The starting design was an antibody Fv set against a DUF4258 domain-containing protein from Micromonosporaceae, with its heavy chain (HC) making most of the contacts and its light chain (LC) reaching in from one loop.

Target: MPELWPEGTEWDDGNFGHATAHGISADEIDQVIANGPVYRRNKRGRSADYLALGTTDGGRRVVVAVEWRPATRRVRPITAWEEGQ

Starting Fv: VH: QVQLQESGPGLVKPSETLSLTCTVSGYSIDDGDDLGWIRQPPGKGLEWIGSIEVGVTPFYNPSLKTRVTISVDTSKNQFSLKLSSVTAADTAVYYCARSDDDSESDSEFYFDAFDIWGQGTMVTVSS VL: QSALTQPPSASGSPGQSVTISCTGTSSDFGGGTEVSWYQQHPGKAPKLMIYETSKRPSGVPDRFSGSKSGNTASLTVSGLQAEDEADYYCSSGDLWVPYVFGGGTKLTVL

Computed backbone of the complex, before any changes:
């Protein structure tokens, strides 16, 4: 059964800089996660567990690589990029 | 030996729901591979319907998305297709298939090909 | 990803080489997109012949080779044999639509 049902994002000093390094702001990443993205499992051996595929409120198509935090039911963004960049 | 086998009714009436099951043997579907449904109308080409990886939401062909549901039953090592509101255009051979885990590529845009296919099952939509 | 274009047919004589093309747009094949090729005999399921543009699964003879240049992927069948007579489909995709098939090419061995 799918257990991935995130309640929000997790931001800390360790992920803000690299998650926002490719032109997608933290607010836009939060929007993608809040807007009900489609999740795909990331490749084995990668630090991020899943890819979240969705859109910002402004309509940008964005992929967010995330770690899943089941204890808090949050996803922790690792990196993000716009489709087509 | 990995094997996939489709099962379900071969005849479906228009406006009803087409429902198929793929039974997987020789490995556990929990292993993180993509599990897909592909169809082929008689005398025509292949069309991807959708895929699912256990633990995540399924992906669907945008042309079919509003009518397709793909689900898994890990206790039976099975995954299923439901296609609602069928018409004669949905008459096809339906295949289930597996896309194996990733190669050595670092690209996020890389997807493994379907390396194991079921034998296919013909579904006819007829009034 | 949109449609991938293949010629509807191709032919060759035993022992010769035949190349089947698969043409996409620059958005289909830019950015390192990989292509796969499937063989399908009548009444049978497709069989994977080439993955990652040029790699062969175990058990596929080395007379099947794949390549890609610009917007065109190619499957070359050398040393053509009677059993190579089949339909051939290319496939490619991205994160959003992972699997798009070409229209298919019927290969006839003369």
């Amino acid at each position: 059964m799918p257990e991935l049902w995130p309640e929000g994002t997790e931001w800390d000093d360790g992920n803000f800089g690299h998650a926002t390094a490719h032109g997608i702001s933290a607010d836009e990443i939060d929007q993608v996660i809040a807007n009900g993205p489609v999740y795909r499992r990331n490749k084995r051996g990668r630090s991020a567990d899943y890819l979240a595929l969705g859109t910002t409120d402004g309509g940008r198509r964005v992929v967010v690589a995330v770690e899943w935090r089941p204890a808090t039911r949050r996803v922790r963004p690792i990196t993000a990029w716009e489709e087509g960049q | 030996q990995v094997q996939l086998q489709e099962s379900g009714p071969g005849l479906v009436k228009p406006s009803e729901t087409l429902s198929l099951t793929c039974t997987v043997s020789g490995y556990s579907i929990d292993d993180g591979d993509d599990l897909g449904w592909i169809r082929q109308p008689p005398g025509k080409g292949l069309e991807w319907i959708g895929s699912i990886e256990v633990g995540v939401t399924p992906f669907y062909n945008p042309s079919l998305k509003t009518r397709v549901t793909i689900s898994v039953d890990t206790s039976k090592n099975q995954f299923s297709l439901k296609l609602s509101s069928v018409t004669a255009a949905d008459t096809a051979v339906y295949y289930c298939a597996r896309s194996d885990d990733d190669s050595e590529s670092d690209s996020e845009f890389y997807f493994d090909a379907f390396d194991i296919w079921g034998q296919g099952t013909m579904v006819t939509v007829s009034s | 990803q949109s449609a991938l274009t293949q010629p509807p047919s191709a032919s060759g004589s035993p022992g010769q080489s035949v190349t089947i093309s698969c043409t996409g747009t620059s958005s289909d094949f830019g950015g390192g997109t990989e292509v796969s090729w499937y063989q399908q005999h009548p009444g049978k399921a497709p069989k994977l012949m080439i993955y990652e543009t040029s790699k062969r699964p175990s058990g596929v003879p080395d007379r099947f080779s794949g390549s890609k240049s610009g917007n065109t992927a190619s499957l070359t069948v050398s040393g053509l044999q009677a059993e190579d007579e089949a339909d051939y489909y290319c496939s490619s995709g991205d994160l959003w639509v992972p699997y798009v098939f070409g229209g298919g090419t019927k290969l006839t061995v003369l």

Numbering runs sequentially along each chain; binder residues carry HC or LC, and target residues go unprefixed. HC Asp34, Glu53, Asp101 and Glu108 formed salt bridges with Arg40, Arg41, Arg44 and Arg46, respectively. HC Val56 lay against Tyr39 and Tyr50, HC Phe59 against Val38 and Arg40, and LC Trp96 across Leu53, Gly54, Arg61, Val63 and Glu83. All structures and effects here were computed by comparing predicted interfaces, and none was measured.

Once HC F59L + LC W96F was in the sequence, predicted affinity was lower. Both mutations shrank aromatic side chains that had rested on the target's strands. The mutant could not be placed reliably, so its contacts offered no explanation.

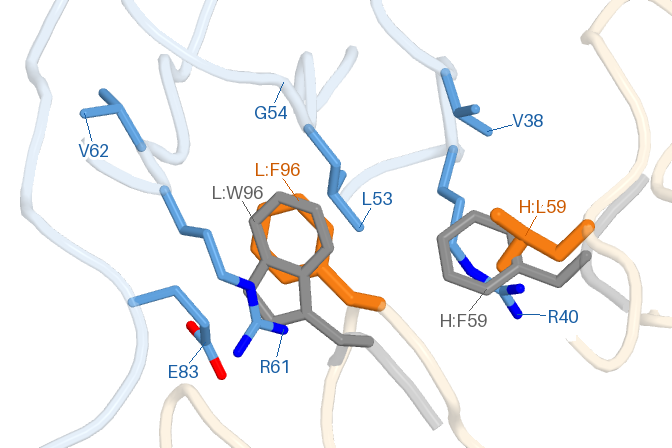
HC F59L and LC W96F near Val38, Arg40, Leu53 and Arg61, with old side chains gray, new ones orange and target residues blue. Here and below, any dashes link polar atoms that lie close in one sampled model; only those that persist from model to model count as bonds in the text.

With HC D101K + LC D94T introduced, computed affinity held about steady, and neither mutation was kept. HC Lys101 gave up the Arg44 salt bridge and lay against Arg41, close to the like charge of Arg40. Neighbouring HC Asp102 took over Arg44, which probably cushioned the charge reversal. LC Thr94 only grazed Arg40.

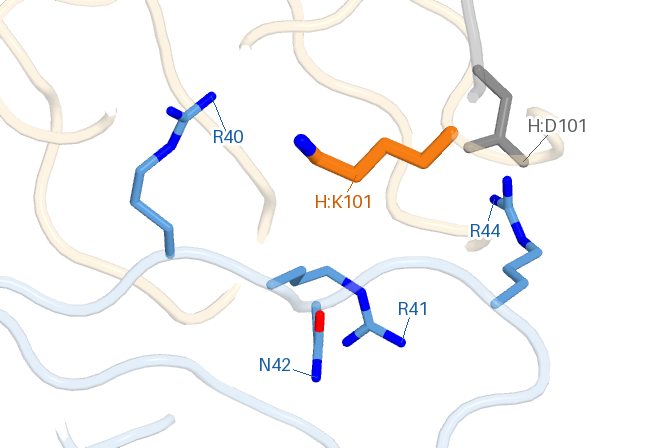
HC D101K among Arg40, Arg41 and Arg44.

The HC D34L + HC V56T + LC L95H variant, set against the running best, was a weaker predicted binder. It removed an acid paired with Arg40, put a hydroxyl beside the target's tyrosines and replaced a leucine at the fringe of the interface. Without a dependable pose, I could not apportion the loss.

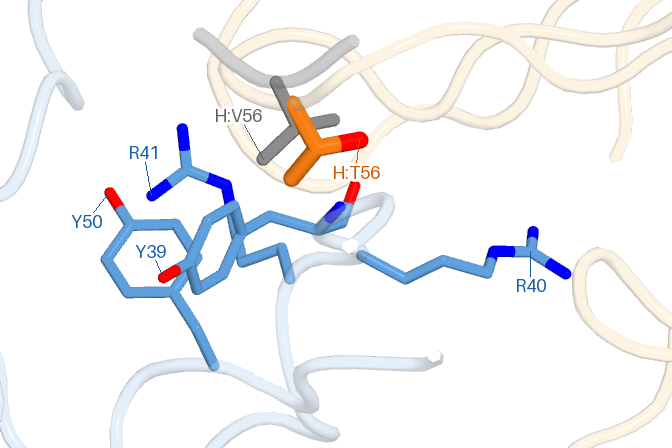
HC V56T, laid onto the earlier design's pose, beside Tyr39 and Tyr50.

Once HC D34S + HC F59T + HC S107R was in place, modelled affinity dropped, and the binding mode was again uncertain. Arg40 stood to lose both an acidic and an aromatic partner, while the new arginine replaced a serine that had hydrogen-bonded to Lys43. Either change could plausibly hurt on so basic a surface.

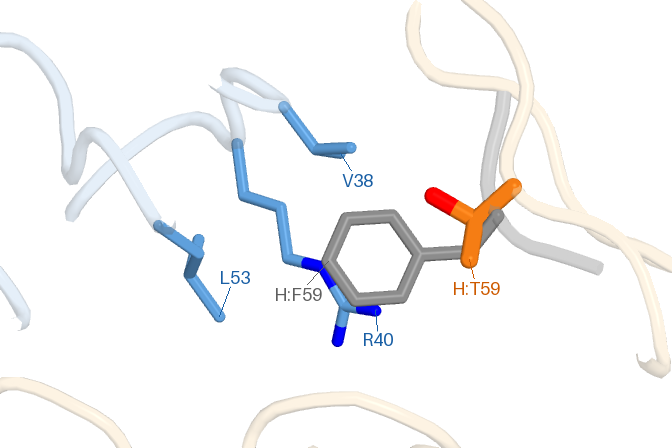
HC F59T near Val38, Arg40 and Leu53.

With HC D31Y + HC V56E introduced, predicted affinity fell. HC Asp31 had made a backbone hydrogen bond with Arg44, and HC Val56 had supplied nonpolar contact. Burying a carboxylate against Tyr39 and Tyr50 could be costly, although no trustworthy pose emerged to confirm it.

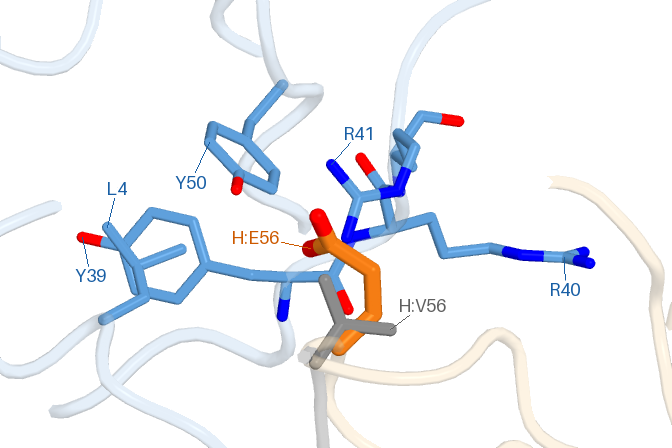
HC V56E, laid onto the earlier design's pose, among Tyr39, Arg41 and Tyr50.

The HC F111P + LC D94E variant was computed to bind more weakly than the running best. HC Phe111 had leaned on Arg40, whereas LC Asp94 had no consistent partner. The mutant's placement was too uncertain to reveal a cause.

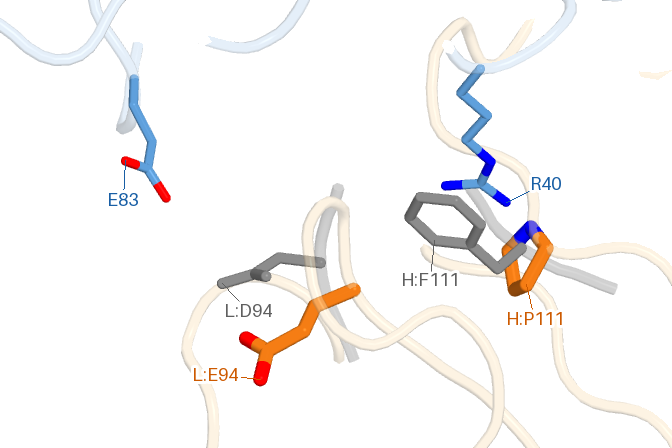
HC F111P and LC D94E with Arg40 and Glu83.

Once HC E53Q + HC V56L was in the sequence, predicted affinity was far higher, and this mutant became the running best. HC Gln53 surrendered the salt bridge to Arg41 but kept the hydrogen bond to its backbone, while HC Asp31 now engaged that arginine. HC Leu56 reached beyond Tyr39 and Tyr50 to Leu4, Arg40 and Arg41. The longer side chain seemed to fill this hollow better, though the two mutations were never separated.

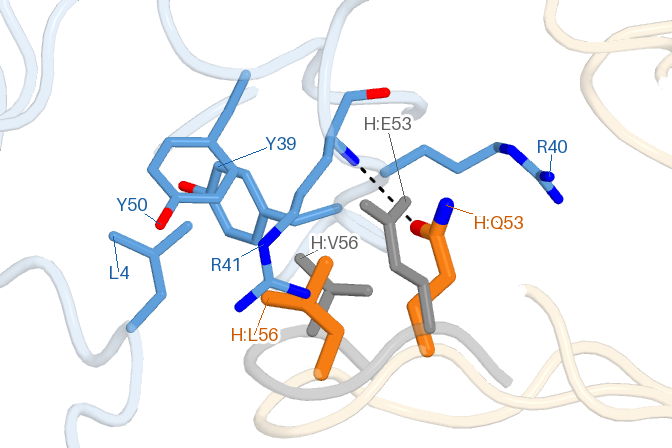
HC E53Q and HC V56L among Leu4, Tyr39, Arg40, Arg41 and Tyr50.

With HC V54A + HC F109Y + LC W96F introduced, modelled affinity declined. HC Ala54 lost the backbone hydrogen bond to Arg41, and HC Tyr109 left Glu83 and merely brushed Lys43. LC Phe96 traded Gly54 for Val63. Elsewhere, HC Asp31 let go of Arg41 and HC Ser105 lost its hydrogen bond to Lys43, suggesting a generally looser grip.

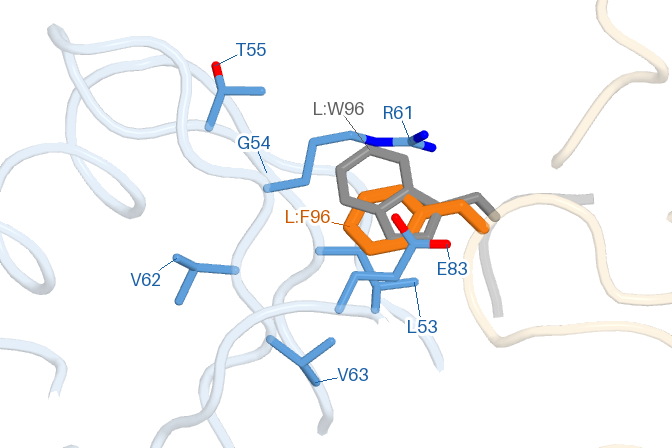
LC W96F against Leu53, Gly54, Arg61, Val63 and Glu83.

The HC V54A + LC W96F variant was also a weaker predicted binder than the running best, so the loss did not require HC Tyr109. Here HC Ala54 kept its backbone hydrogen bond and LC Phe96 made the same trade, but HC Asp31 again released Arg41. The valine may have helped organize that corner.

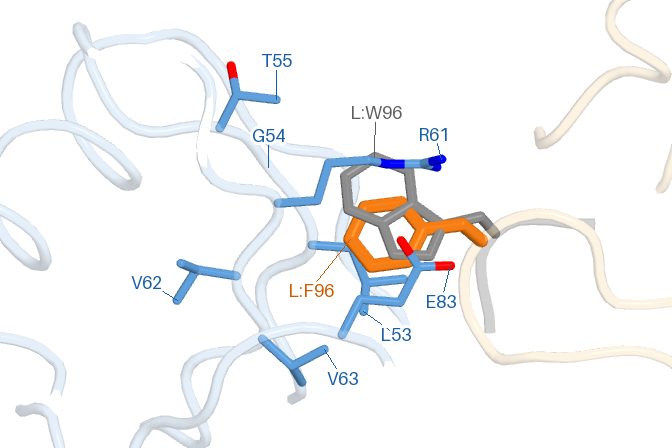
LC W96F beside Leu53, Arg61, Val62 and Val63.

Once HC T57N + LC P98L was in place, computed affinity was lower. HC Thr57 had skimmed Val38 and Tyr39, whereas the asparagine met Pro2. LC Leu98 touched Arg40 as the proline had. The cost may have been indirect, since HC Phe59 came off Leu53 and LC Leu95 off Val63.

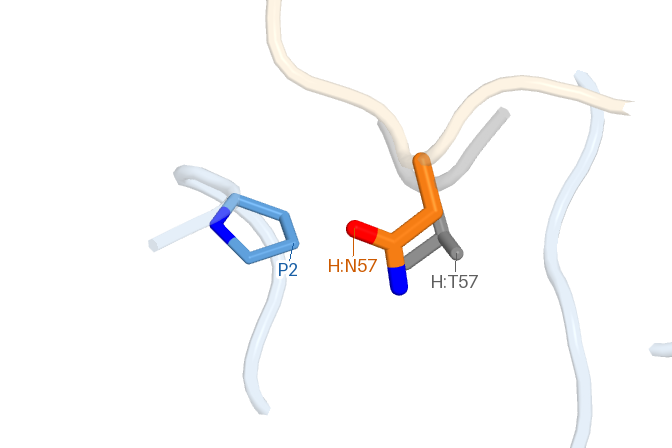
HC T57N next to Pro2.

With HC L56I + HC S105G introduced, predicted affinity fell. HC Ile56 retained Tyr39, Arg40 and Tyr50 but missed Leu4 and Arg41, as though branching nearer the backbone shortened its reach. HC Gly105 lost the backbone hydrogen bond to Lys43, perhaps through added flexibility, and HC Phe59 slipped off Leu53.

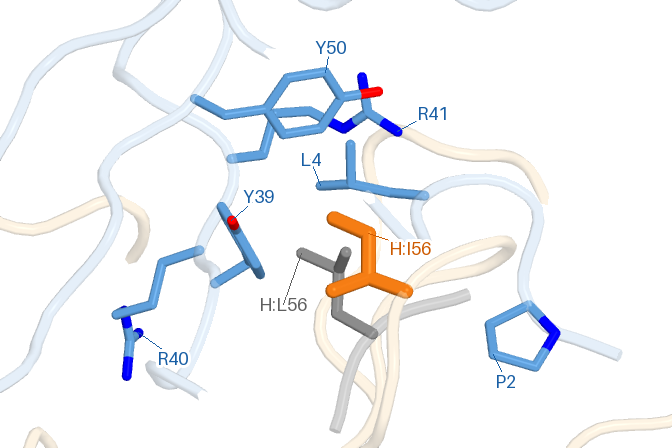
HC L56I among Leu4, Tyr39, Arg40, Arg41 and Tyr50.

The HC D106Y + LC W96Q variant, set against the running best, was modelled as a weaker binder. HC Tyr106 gained a backbone hydrogen bond with Arg46, and LC Gln96 hydrogen-bonded to Glu83. However, the tryptophan's cover over Leu53, Gly54 and Arg61 vanished, and the polar gains apparently did not repay it.

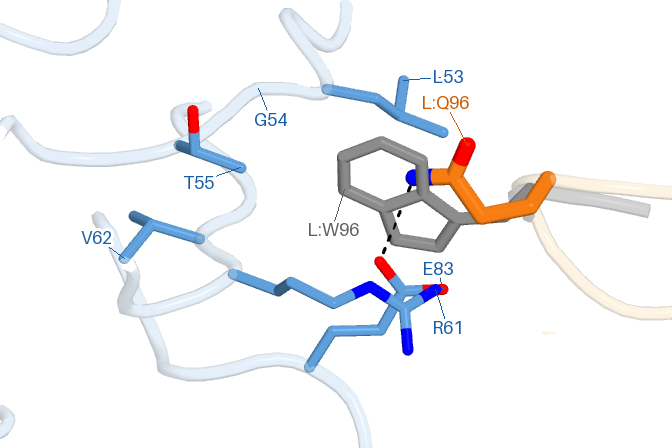
LC W96Q near Leu53, Gly54, Arg61 and Glu83.

Once HC D31W + HC F59D was in the sequence, expected affinity was lower. HC Trp31 abandoned Arg41, salt bridge included, for Glu3. HC Asp59 paired with Arg40, but HC Asp34 lost its own bridge there, and the ring's contacts with Val38 and Leu53 disappeared. New hydrogen bonds from LC Leu95 and Trp96 evidently did not compensate.

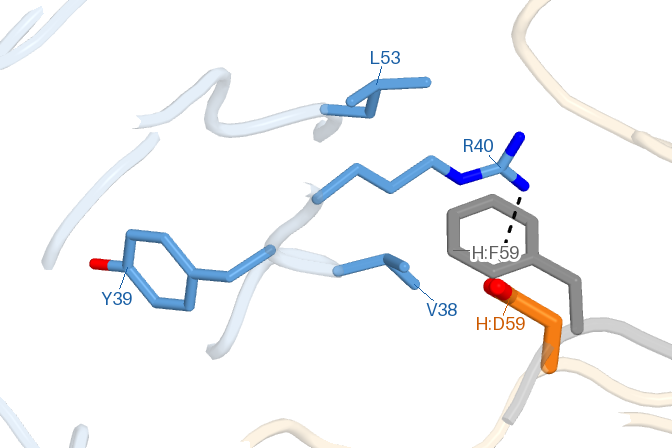
HC F59D beside Val38, Arg40 and Leu53.

With HC T57D + HC F111P introduced, predicted affinity rose, and both were carried forward. Their own contacts explained little: HC Asp57 skimmed Val38 and Tyr39 as before, and HC Pro111 grazed Arg40, replacing a phenylalanine that by now had no stable partner. The proline may have reshaped CDR-H3, where HC Asp101 gained contact with Lys43 and a hydrogen bond to the Arg44 backbone, while HC Glu108 left Trp81. Extra negative charge may also have suited the target.

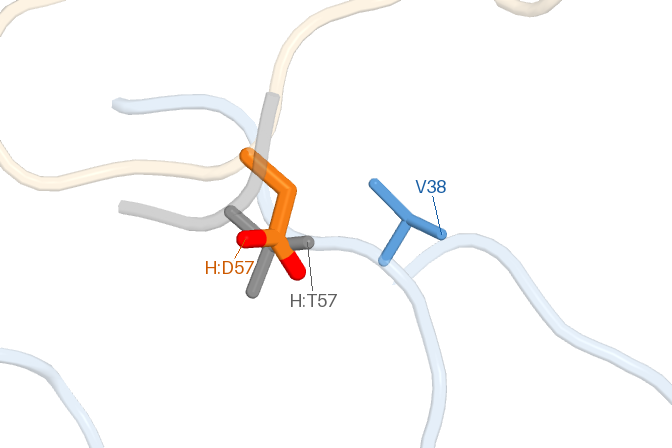
HC T57D near Val38.

The HC F59L + HC F109Y + LC W96F variant was a stronger predicted binder and became the running best. HC Leu59 released Val38 but held Arg40 and Leu53. HC Tyr109 kept the phenylalanine's contacts with Leu51, Ala65 and Trp81, exchanging Thr79 for Asn42. LC Phe96 lost a hydrogen bond to Glu83 but spread onto Val62 and Val63, and LC Asp94 gained a salt bridge with Arg61. All three mutations had appeared in losing mutants, so their value seemed to depend on the surrounding sequence.

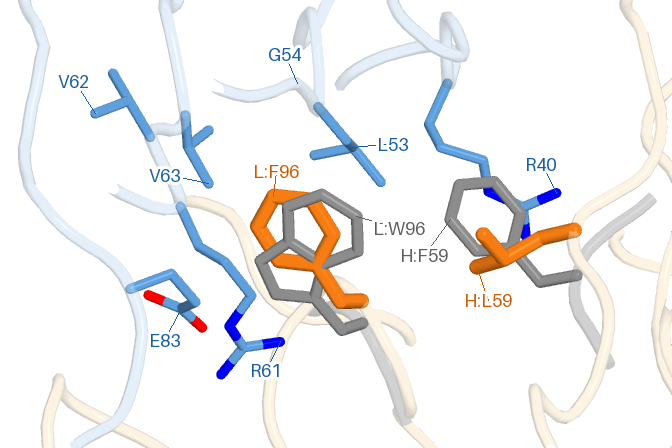
HC F59L and LC W96F against Arg40, Leu53, Arg61, Val62 and Val63.

Once HC L56F + HC Y110L + LC F96L was in place, computed affinity was far lower, and the pose shifted. HC Phe56 missed Leu4, HC Leu110 lost the tyrosine's hydrogen bond and packing with Glu83, and LC Leu96 retained only Leu53. HC Asp31 also left Arg41. Losing both aromatics around Glu83 probably unseated that side, though no mutation was isolated.

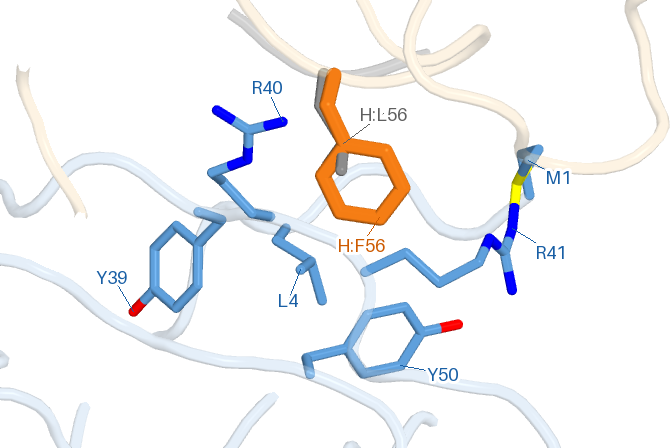
HC L56F among Leu4, Tyr39, Arg40, Arg41 and Tyr50.

The best design overall carried HC E53Q + HC V56L + HC T57D + HC F59L + HC F109Y + HC F111P + LC W96F. It had a confidently modelled interface and was predicted to bind far better than the start.

Final Fv: VH: QVQLQESGPGLVKPSETLSLTCTVSGYSIDDGDDLGWIRQPPGKGLEWIGSIQVGLDPLYNPSLKTRVTISVDTSKNQFSLKLSSVTAADTAVYYCARSDDDSESDSEYYPDAFDIWGQGTMVTVSS VL: QSALTQPPSASGSPGQSVTISCTGTSSDFGGGTEVSWYQQHPGKAPKLMIYETSKRPSGVPDRFSGSKSGNTASLTVSGLQAEDEADYYCSSGDLFVPYVFGGGTKLTVL

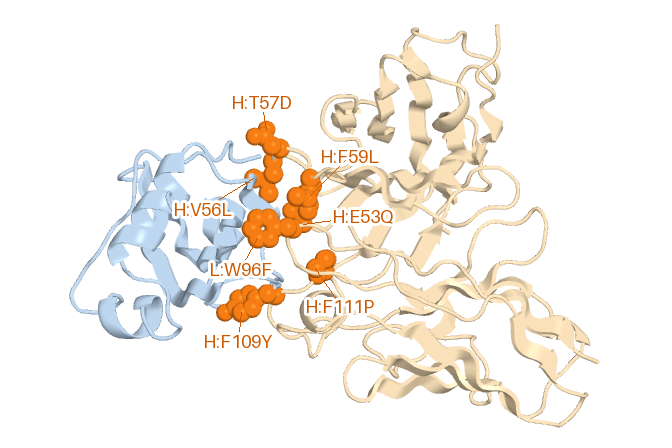
The final complex, with the target pale blue, the binder pale orange and the side chains that differ from the start as orange spheres.

Taken together, the predictions favored a binder that met the basic stretch from Arg40 to Arg46 with acids and backbone hydrogen bonds. HC Asp34, Asp112, Asp101 and Glu108 paired with Arg40, Lys43, Arg44 and Arg46, respectively, while HC Asp31, Gln53 and Val54 held Arg41. On the strands, they favored well-fitted nonpolar side chains: leucine at HC 56 against Tyr39 and Tyr50, leucine or phenylalanine at HC 59 over Arg40 and Leu53, and an aromatic at LC 96 across Leu53, Arg61 and Val63. HC Tyr109 and LC Leu95 covered Leu51 and Trp81, and HC Tyr110 engaged Glu83.

With the caveat that mutations always came in groups, the predictions argued against polar residues at HC 56, HC 59 or LC 96, against isoleucine or phenylalanine at HC 56, and against removing HC Asp31 or Asp34 or trimming HC Val54. They did not favor giving up broad nonpolar contact for an isolated hydrogen bond or salt bridge.